Minibinder variants against a Nostocales helix-turn-helix protein

The target is a helix-turn-helix domain-containing protein from Nostocales, possibly a single domain of the full protein.

Target sequence: MKSGWKEQLFNLKPSQSGVDPLILPMSKTKATKILGICPRTLERWAKVAGLIPEYRLILMRMKTFADQNNLKAPPITPYQVWVVGKIGELFGDLEQGIDKKPFVKAIVETNKTEYTRSEFEKDHLRFTSNVLGEANV

Starting binder, 88 residues: SPLIAALDTFSKDEIFDKLFSPPKGGGPEGMAKFRRYENDEDEEAAKKEAEDDKMSEEEDDKRAEKFQEIFLAYIGKELLEKRAAEAA

The two are predicted to dock like this:
């Protein structure tokens, strides 16, 4: 997984429409480049992310809308990338040579509050505050 | 699109609230179906994902751009309808 993936996620450029880039769905290709992973790894981590209620809500909304417009697969929002990236950090922290998925699932299941919309917004605010604080010191 | 332009009249919080709201027809029953598929059917999902992995990066980016445009117009429409309903 790519070091500094969170900085890249929070520095996404504004869209042509002027809409906040943190709400804009992106291609899975762009998401994998941000995280520094292959598409199979993205899918593997995203399945664990399905344990998070607000992640499932976003996924369901995107999937429902894609189905209504005859689109094969929905793109992924910055919130979803953030959840997947945090889960990926758990996979990276575990010892190699074991089946990590059941252990990562257990951690996520007992710590669901770490993956909410509110925590996403707080993490973004902490990132921007650190940049501004460094500039003001 | 006038629907996408309308998003400029809504706050970030209003747009996020809409994004995180359940879609019509996708309530608790839809969530239950999704939960059922997360365990033993991962292998079938992986086979479909392998077929999708053959899609070029260029095609994937084009699909995302089309989705983004249509999705933003839809969110704009839903927010305008909510505003109109609250004014009534």
């Amino acid at each position: 997984m790519k070091s500094g993936w969170k900085e890249q996620l929070f520095n996404l450029k504004p869209s042509q429409s002027g809409v906040d880039p943190l709400i804009l769905p992106m291609s899975k290709t762009k998401a994998t480049k941000i995280l520094g992973i292959c598409p199979r790894t993205l899918e593997r981590w995203a399945k664990v992310a399905g344990l998070i209620p607000e992640y499932r809500l976003i996924l369901m909304r995107m999937k429902t809308f894609a189905d209504q417009n005859n689109l094969k697969a929905p793109p992924i929002t910055p919130y979803q990338v953030w959840v997947v990236g945090k889960i990926g950090e758990l996979f990276g922290d575990l010892e190699q040579g074991i089946d990590k998925k059941p252990f990562v699932k257990a951690i996520v299941e007992t710590n669901k509050t770490e993956y909410t919309r509110s925590e996403f917004e707080k993490d973004h605010l902490r990132f921007t505050s650190n940049v501004l604080g460094e500039a003001n010191v | 699109s006038p629907l996408i332009a309308a998003l400029d009249t809504f706050s970030k919080d209003e747009i996020f609230d809409k994004l995180f709201s359940p879609p019509k027809g996708g309530g608790p029953e839809g969530m239950a179906k999704f939960r059922r598929y997360e365990n033993d059917e991962d292998e079938e999902a992986a086979k479909k994902e392998a077929e999708d992995d053959k899609m070029s990066e260029e095609e994937d980016d084009k699909r995302a751009e089309k989705f983004q445009e249509i999705f933003l117009a839809y969110i704009g429409k839903e927010l305008l309808e909510k505003r109109a309903a609250e004014a009534a």

The site is largely helical. It mixes hydrophobic target residues, including L22, I23, I58, M60 and F65, with charged ones such as R56, R61 and R117, and takes in the loops around P25 and A73. Structures and effects on binding all come from prediction rather than experiment, so they are plausible estimates at best. Each variant is made from, and compared with, the best design so far, called the incumbent. All mutations are in the binder.

1. K48→A + I70→L is predicted to strengthen binding, and the variant becomes the incumbent. Position 48, in helix 4, has no stable target contact with either side chain. In helix 5, leucine rests against target F65 as isoleucine did. Elsewhere, binder F34 gains target M60, Y37 reaches target K63, and E38 forms a salt bridge with target R56. The benefit may be indirect, and neither mutation can take sole credit.

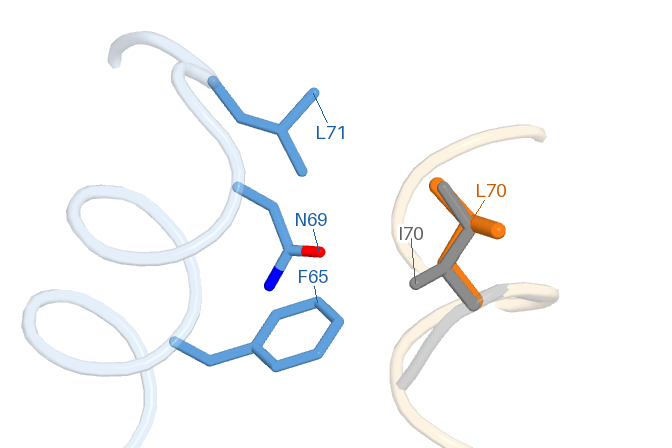
I70→L beside target F65, N69 and L71, with the old side chain gray, the new one orange and target residues blue. Here and below, any dashes link polar atoms that lie close in one sampled model; the discussion ignores those that don't recur across predictions.

2. D13→N + F20→N lowers predicted affinity. Both positions lie in helix 2. N13 gives up the salt bridge to target R117, while N20 keeps target E54 and I58 but loses Y79 and R117, which the phenyl ring reached. Lost charge pairing, lost aromatic surface or both could be responsible.

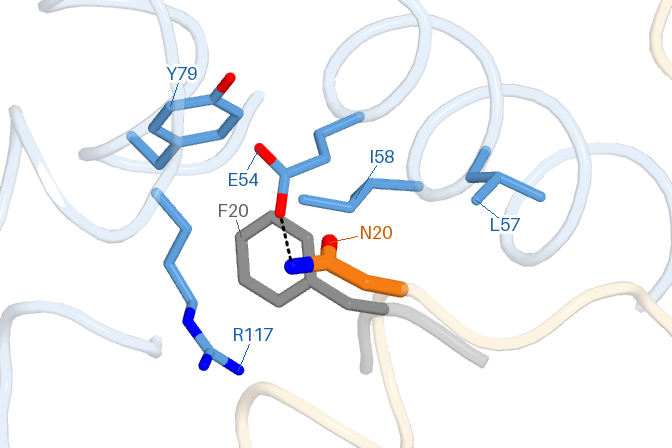
F20→N among target E54, L57, I58, Y79 and R117.

3. L19→D + F20→N is expected to be a much weaker binder. In the incumbent, L19 lies against target I23, next to the patch that F20 covers. The variant cannot be placed reliably on the target, so its contacts are unknown. Making both neighbors polar probably removes a hydrophobic anchor of helix 2.

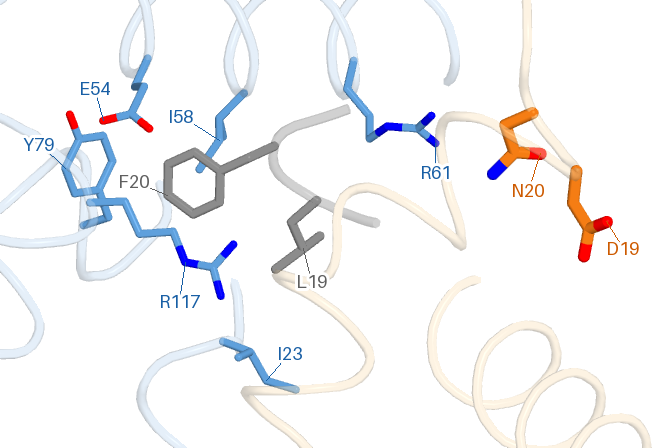
L19→D + F20→N overlaid on the earlier design's pose, with target I23, I58, R61, Y79 and R117.

4. M31→Y + A46→D leaves predicted affinity about the same, so the incumbent stays. Tyrosine in helix 3 takes over the methionine's contact with target M60. D46 in helix 4 makes a salt bridge with target K47, but the bridge from binder E38 to target R56 disappears, as does the contact of Y37 with target K63. Gains and losses may cancel.

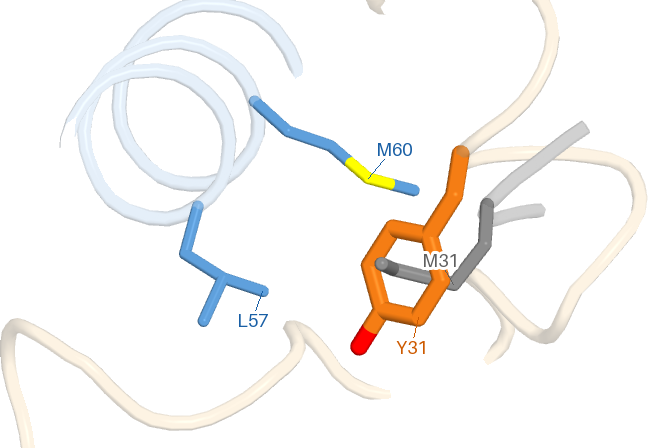
M31→Y beside target L57 and M60.

5. F16→W + Y74→D has little effect on predicted binding and is not kept. Tryptophan in helix 2 still covers target L22, I23, R117 and F120, though no longer E121, which suggests that another large aromatic can serve here. In helix 5, D74 stays in contact with target F65 despite having no ring.

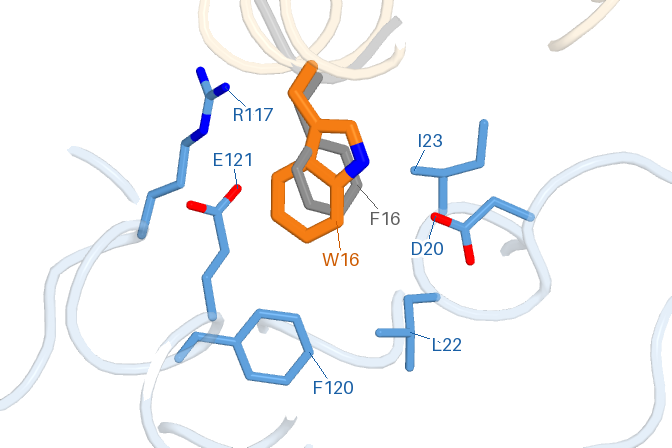
F16→W among target L22, I23, R117, F120 and E121.

6. D52→F + D60→Q is predicted to strengthen binding greatly, and both mutations carry forward. D52 in helix 4 had no lasting partner, whereas phenylalanine lies across target S27 and T29. Q60 in helix 5 only grazes T29, giving up the aspartate's hydrogen bonds to target K28 and T29. The new nonpolar contact plausibly outweighs those bonds, but the whole pose shifts and the mutations are not tested separately.

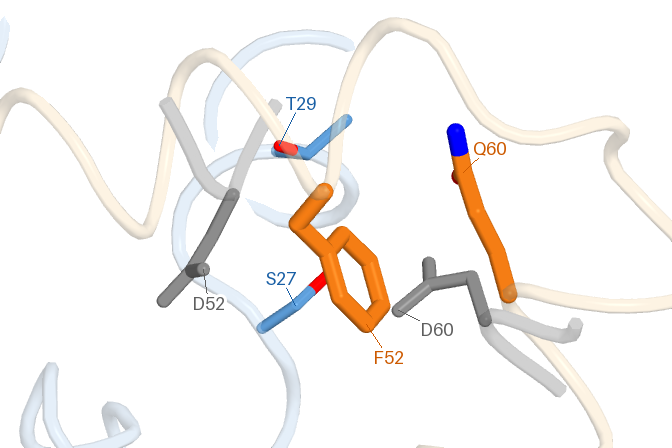
D52→F + D60→Q near target S27 and T29, with the old binder overlaid on the new pose.

7. With L19→D alone, predicted affinity is far lower. The incumbent's leucine sits against target I23 and I58, and with aspartate no dependable binding arrangement emerges. This isolates one mutation of variant 3 and shows that it is damaging by itself, probably because burying a carboxylate against hydrophobic side chains strips it of water without offering compensation.

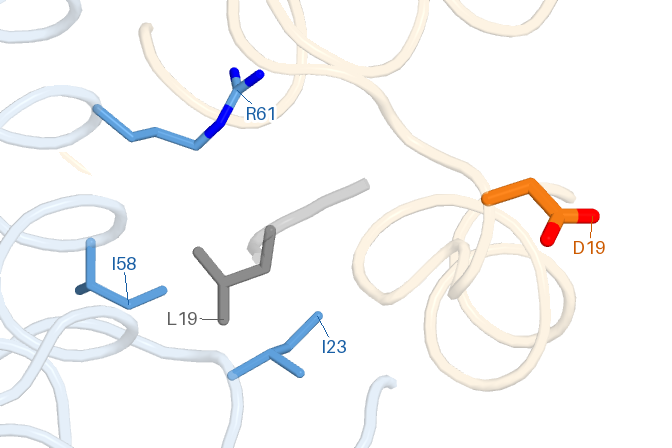
L19→D overlaid on the earlier design's pose, with target I23, I58 and R61.

8. E57→M makes no appreciable difference to predicted affinity. This helix 5 glutamate forms a salt bridge with target K33 in the starting design, but in the incumbent it only brushes that lysine, and methionine does the same. There seems to be little left here to lose, and E57 stays.

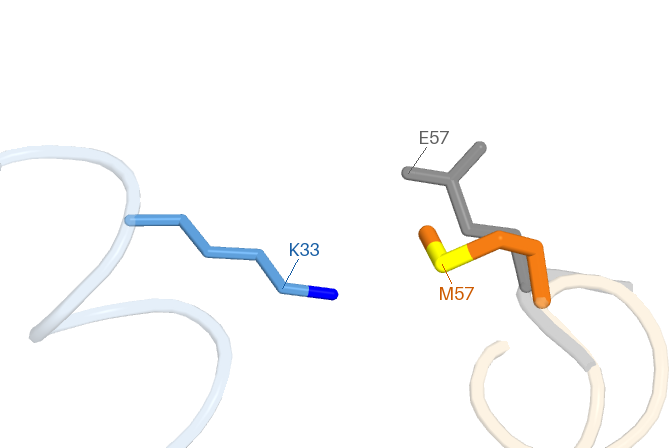
E57→M beside target K33.

9. D40→G is expected to be a much stronger binder and becomes the incumbent. The loop aspartate had no consistent contact, and glycine only skims target E43 and K47, so direct contacts do not explain the gain. Elsewhere, binder Y37 gains target L59 and a hydrogen bond to target K28, and K24 gains a backbone hydrogen bond with target Q68. Glycine may let the loop turn so that the flanking helices seat better, or removing a negative charge near target E43 may help.

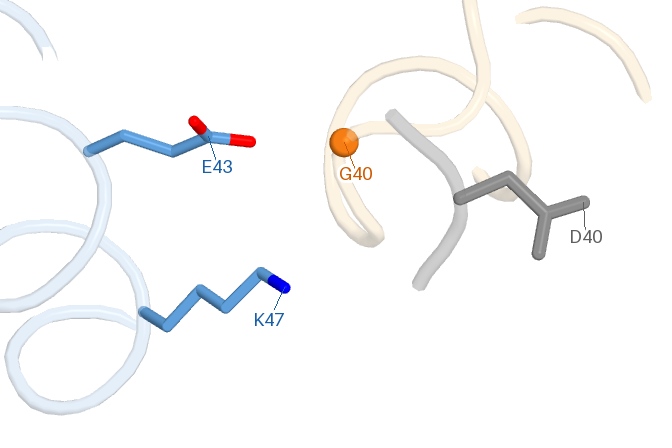
D40→G near target E43 and K47.

10. E38→R + E49→P is predicted to weaken binding sharply. E38 in helix 3 paired with target R56, while E49 in helix 4 paired with target K28 and touched A73. Neither replacement holds a contact. Arginine brings a positive charge toward a basic surface, and proline, lacking an amide hydrogen, may distort helix 4. Either could account for the drop.

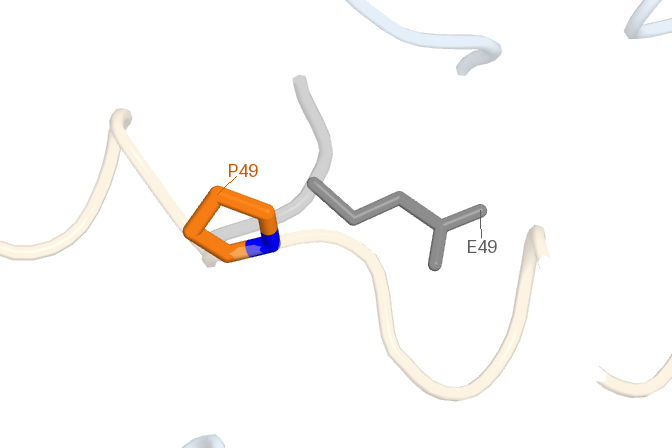
E49→P with the old binder overlaid on the new pose and no target residue near enough to draw.

11. A45→K + E69→K gives lower predicted affinity. Both original residues lie at the fringe of the interface. K45 in helix 4 gains a salt bridge with target E43 and leans on A73 and P74, but also approaches the positive target K28. K69 in helix 5 meets target Q16. Charge repulsion and the lost hydrogen bond between binder Y37 and target K28 may outweigh the added contacts.

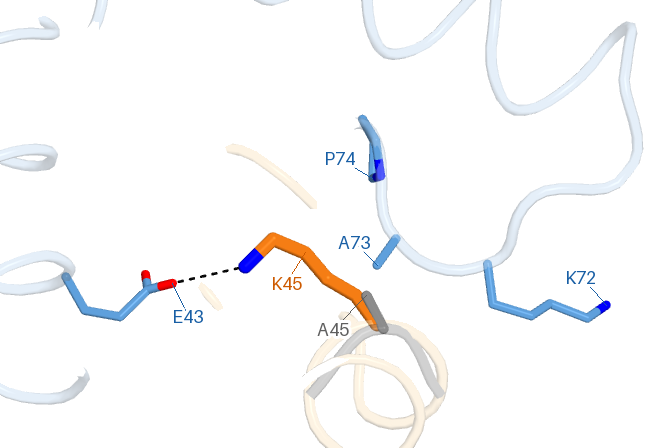
A45→K among target E43, K72, A73 and P74.

12. K18→Q is expected to bind about as well as the incumbent and is not adopted. Both residues, in helix 2, make a backbone hydrogen bond with target R61. A main-chain interaction can survive a change of side chain, which likely explains the tolerance.

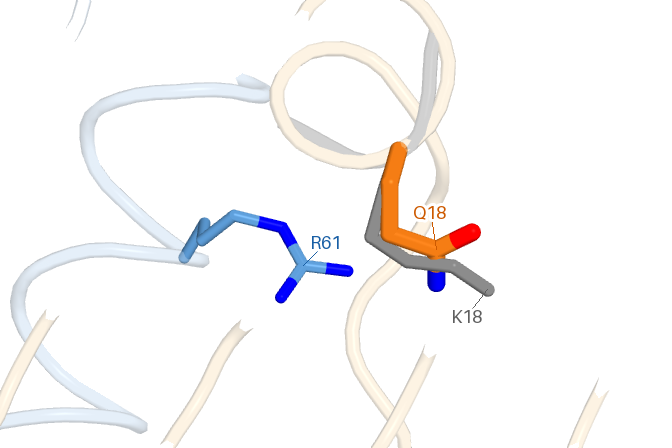
K18→Q beside target R61.

13. After Y74→H, predicted affinity is essentially unchanged. Histidine, also a ring with a polar edge, reproduces the tyrosine's hydrogen bond to target R61 and its contact with F65. Together with the aspartate in variant 5, this suggests a permissive position. The incumbent keeps tyrosine.

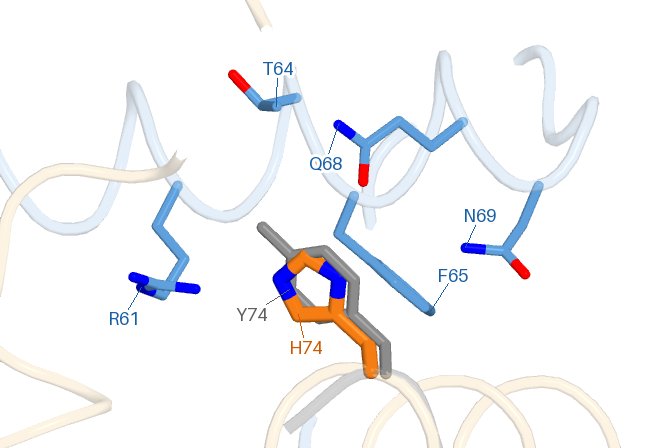
Y74→H among target R61, T64, F65, Q68 and N69.

14. S21→Q + F52→E is expected to be a far weaker binder. The small loop serine hydrogen-bonded to target R61 through both backbone and side chain, whereas glutamine makes only glancing contact. E52 leaves target S27 and T29 and just reaches A73. The result fits a preference for a ring over an acid at 52, as in variant 6, although the loosened hold on R61 could matter as much.

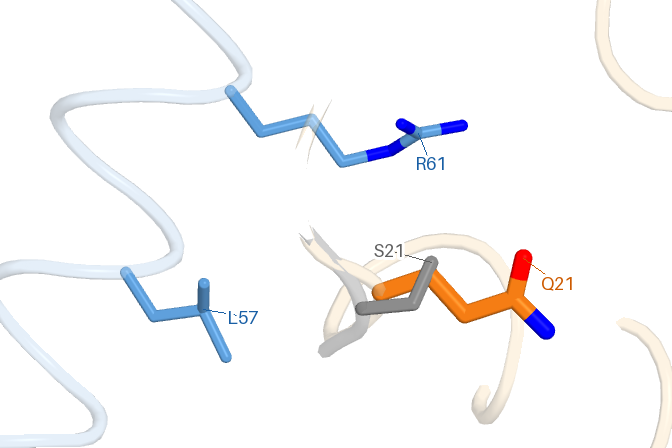
S21→Q beside target L57 and R61.

15. K33→E + E44→Y is predicted to weaken binding. Position 33 in helix 3 remains at the edge of target K63 and D67, and tyrosine in helix 4 lies against target K72 as glutamate did. The contacts change too little to explain the result.

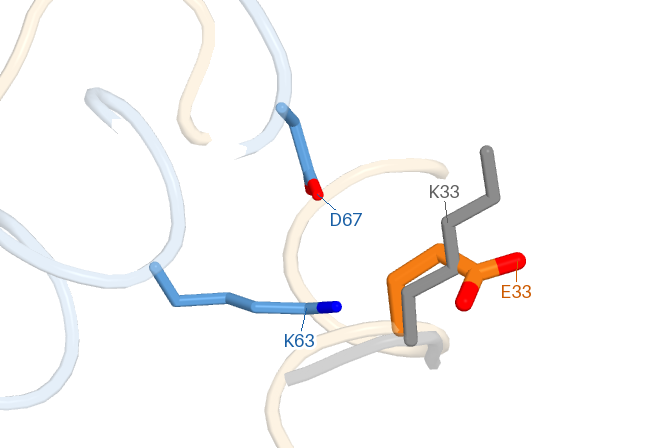
K33→E near target K63 and D67.

16. With F16→D + I75→N, predicted affinity is much lower. D16 makes a backbone hydrogen bond with target R117, but it abandons the ring's contacts with L22, I23 and F120 and places a negative charge near target E121. Binder I15 and L19 also lose hydrophobic contacts. Position 75 in helix 5 hardly reaches target R61 either way, so position 16 is the likelier cause, though it is not isolated.

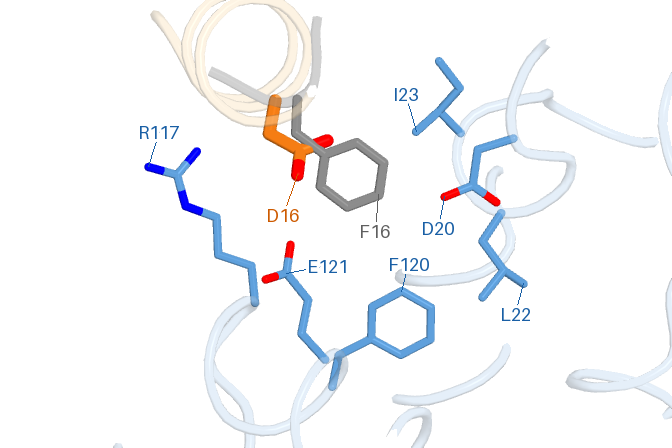
F16→D among target L22, I23, R117, F120 and E121.

17. N39→K + E49→F leaves predicted binding roughly level, and the incumbent stands. Position 39 in helix 3 stays marginal to target K47. F49 loses the salt bridge with target K28 but still lies along that lysine, and exchanges target A73 for P39. Nonpolar contact may compensate, or the bridge may contribute little.

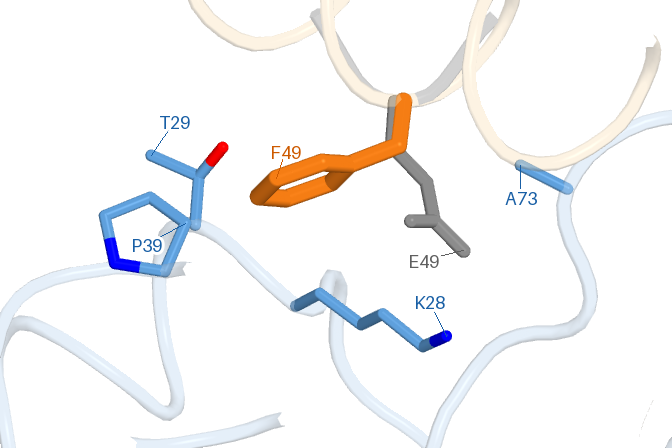
E49→F among target K28, T29, P39 and A73.

18. E49→N is predicted to bind about equally well and is not retained. Asparagine stays against target K28 without the salt bridge or the A73 contact. The charge at 49 therefore looks dispensable, which points to the proline or to E38→R as the problem in variant 10.

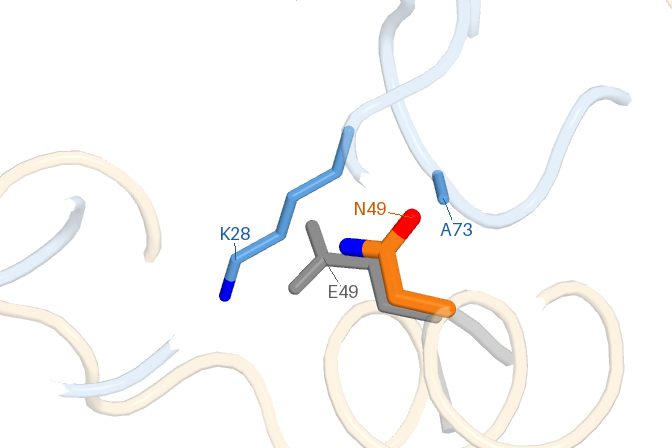
E49→N beside target K28 and A73.

19. Y37→R + E38→V is predicted to weaken binding severely. In helix 3, tyrosine hydrogen-bonded to target K28 and nestled against L59, K63 and P74. Arginine loses all of this and sets its positive charge near K63. Valine cannot keep the salt bridge with target R56. That bridge also vanishes in variants 4 and 6 without a net penalty, so Y37 may matter more, but both variants that mutate E38 fare badly.

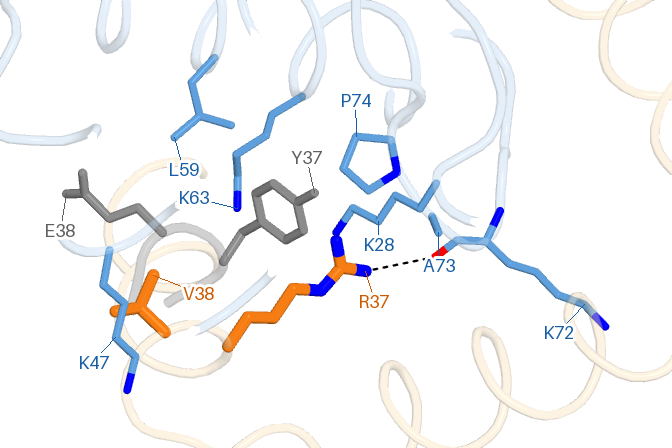
Y37→R + E38→V among target K28, K47, L59, K63 and P74.

The best design overall is variant 9, which carries D40→G + K48→A + D52→F + D60→Q + I70→L. Its interface is modelled with confidence, and its predicted affinity is far higher than that of the starting binder.

Final sequence: SPLIAALDTFSKDEIFDKLFSPPKGGGPEGMAKFRRYENGEDEEAAKAEAEFDKMSEEEQDKRAEKFQELFLAYIGKELLEKRAAEAA

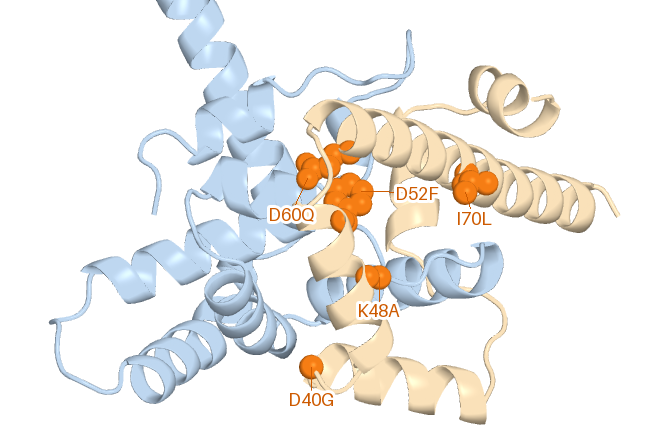
The final complex, with the target pale blue, the binder pale orange and side chains that differ from the start as orange spheres.

Against this target, the predictions favor a hydrophobic face on binder helix 2: a large aromatic at 16 for target L22, I23 and F120, leucine at 19 for I58, and phenylalanine at 20 for I58, Y79 and R117. They also favor serine at 21 to hydrogen-bond with target R61, tyrosine at 37 between target K28, L59 and K63, glutamate at 38 facing target R56, glycine in the loop at 40, and phenylalanine at 52 over target S27 and T29. Of these, only 19 and 40 are tested alone, and the rest are inferred from paired mutations. Binder F67, L70 and F71 cover the target surface around P25 and F65, although the two phenylalanines are never varied.

Binder positions 18, 31, 57 and 74 accept the substitutions tried, and 49 accepts phenylalanine or asparagine. The predictions disfavor acidic or small polar residues at the hydrophobic anchors and, less certainly, proline within helix 4 and positive charges near target K28, R56 or K63. An added salt bridge at the rim does not reliably raise predicted affinity, so preserving the nonpolar contacts comes first.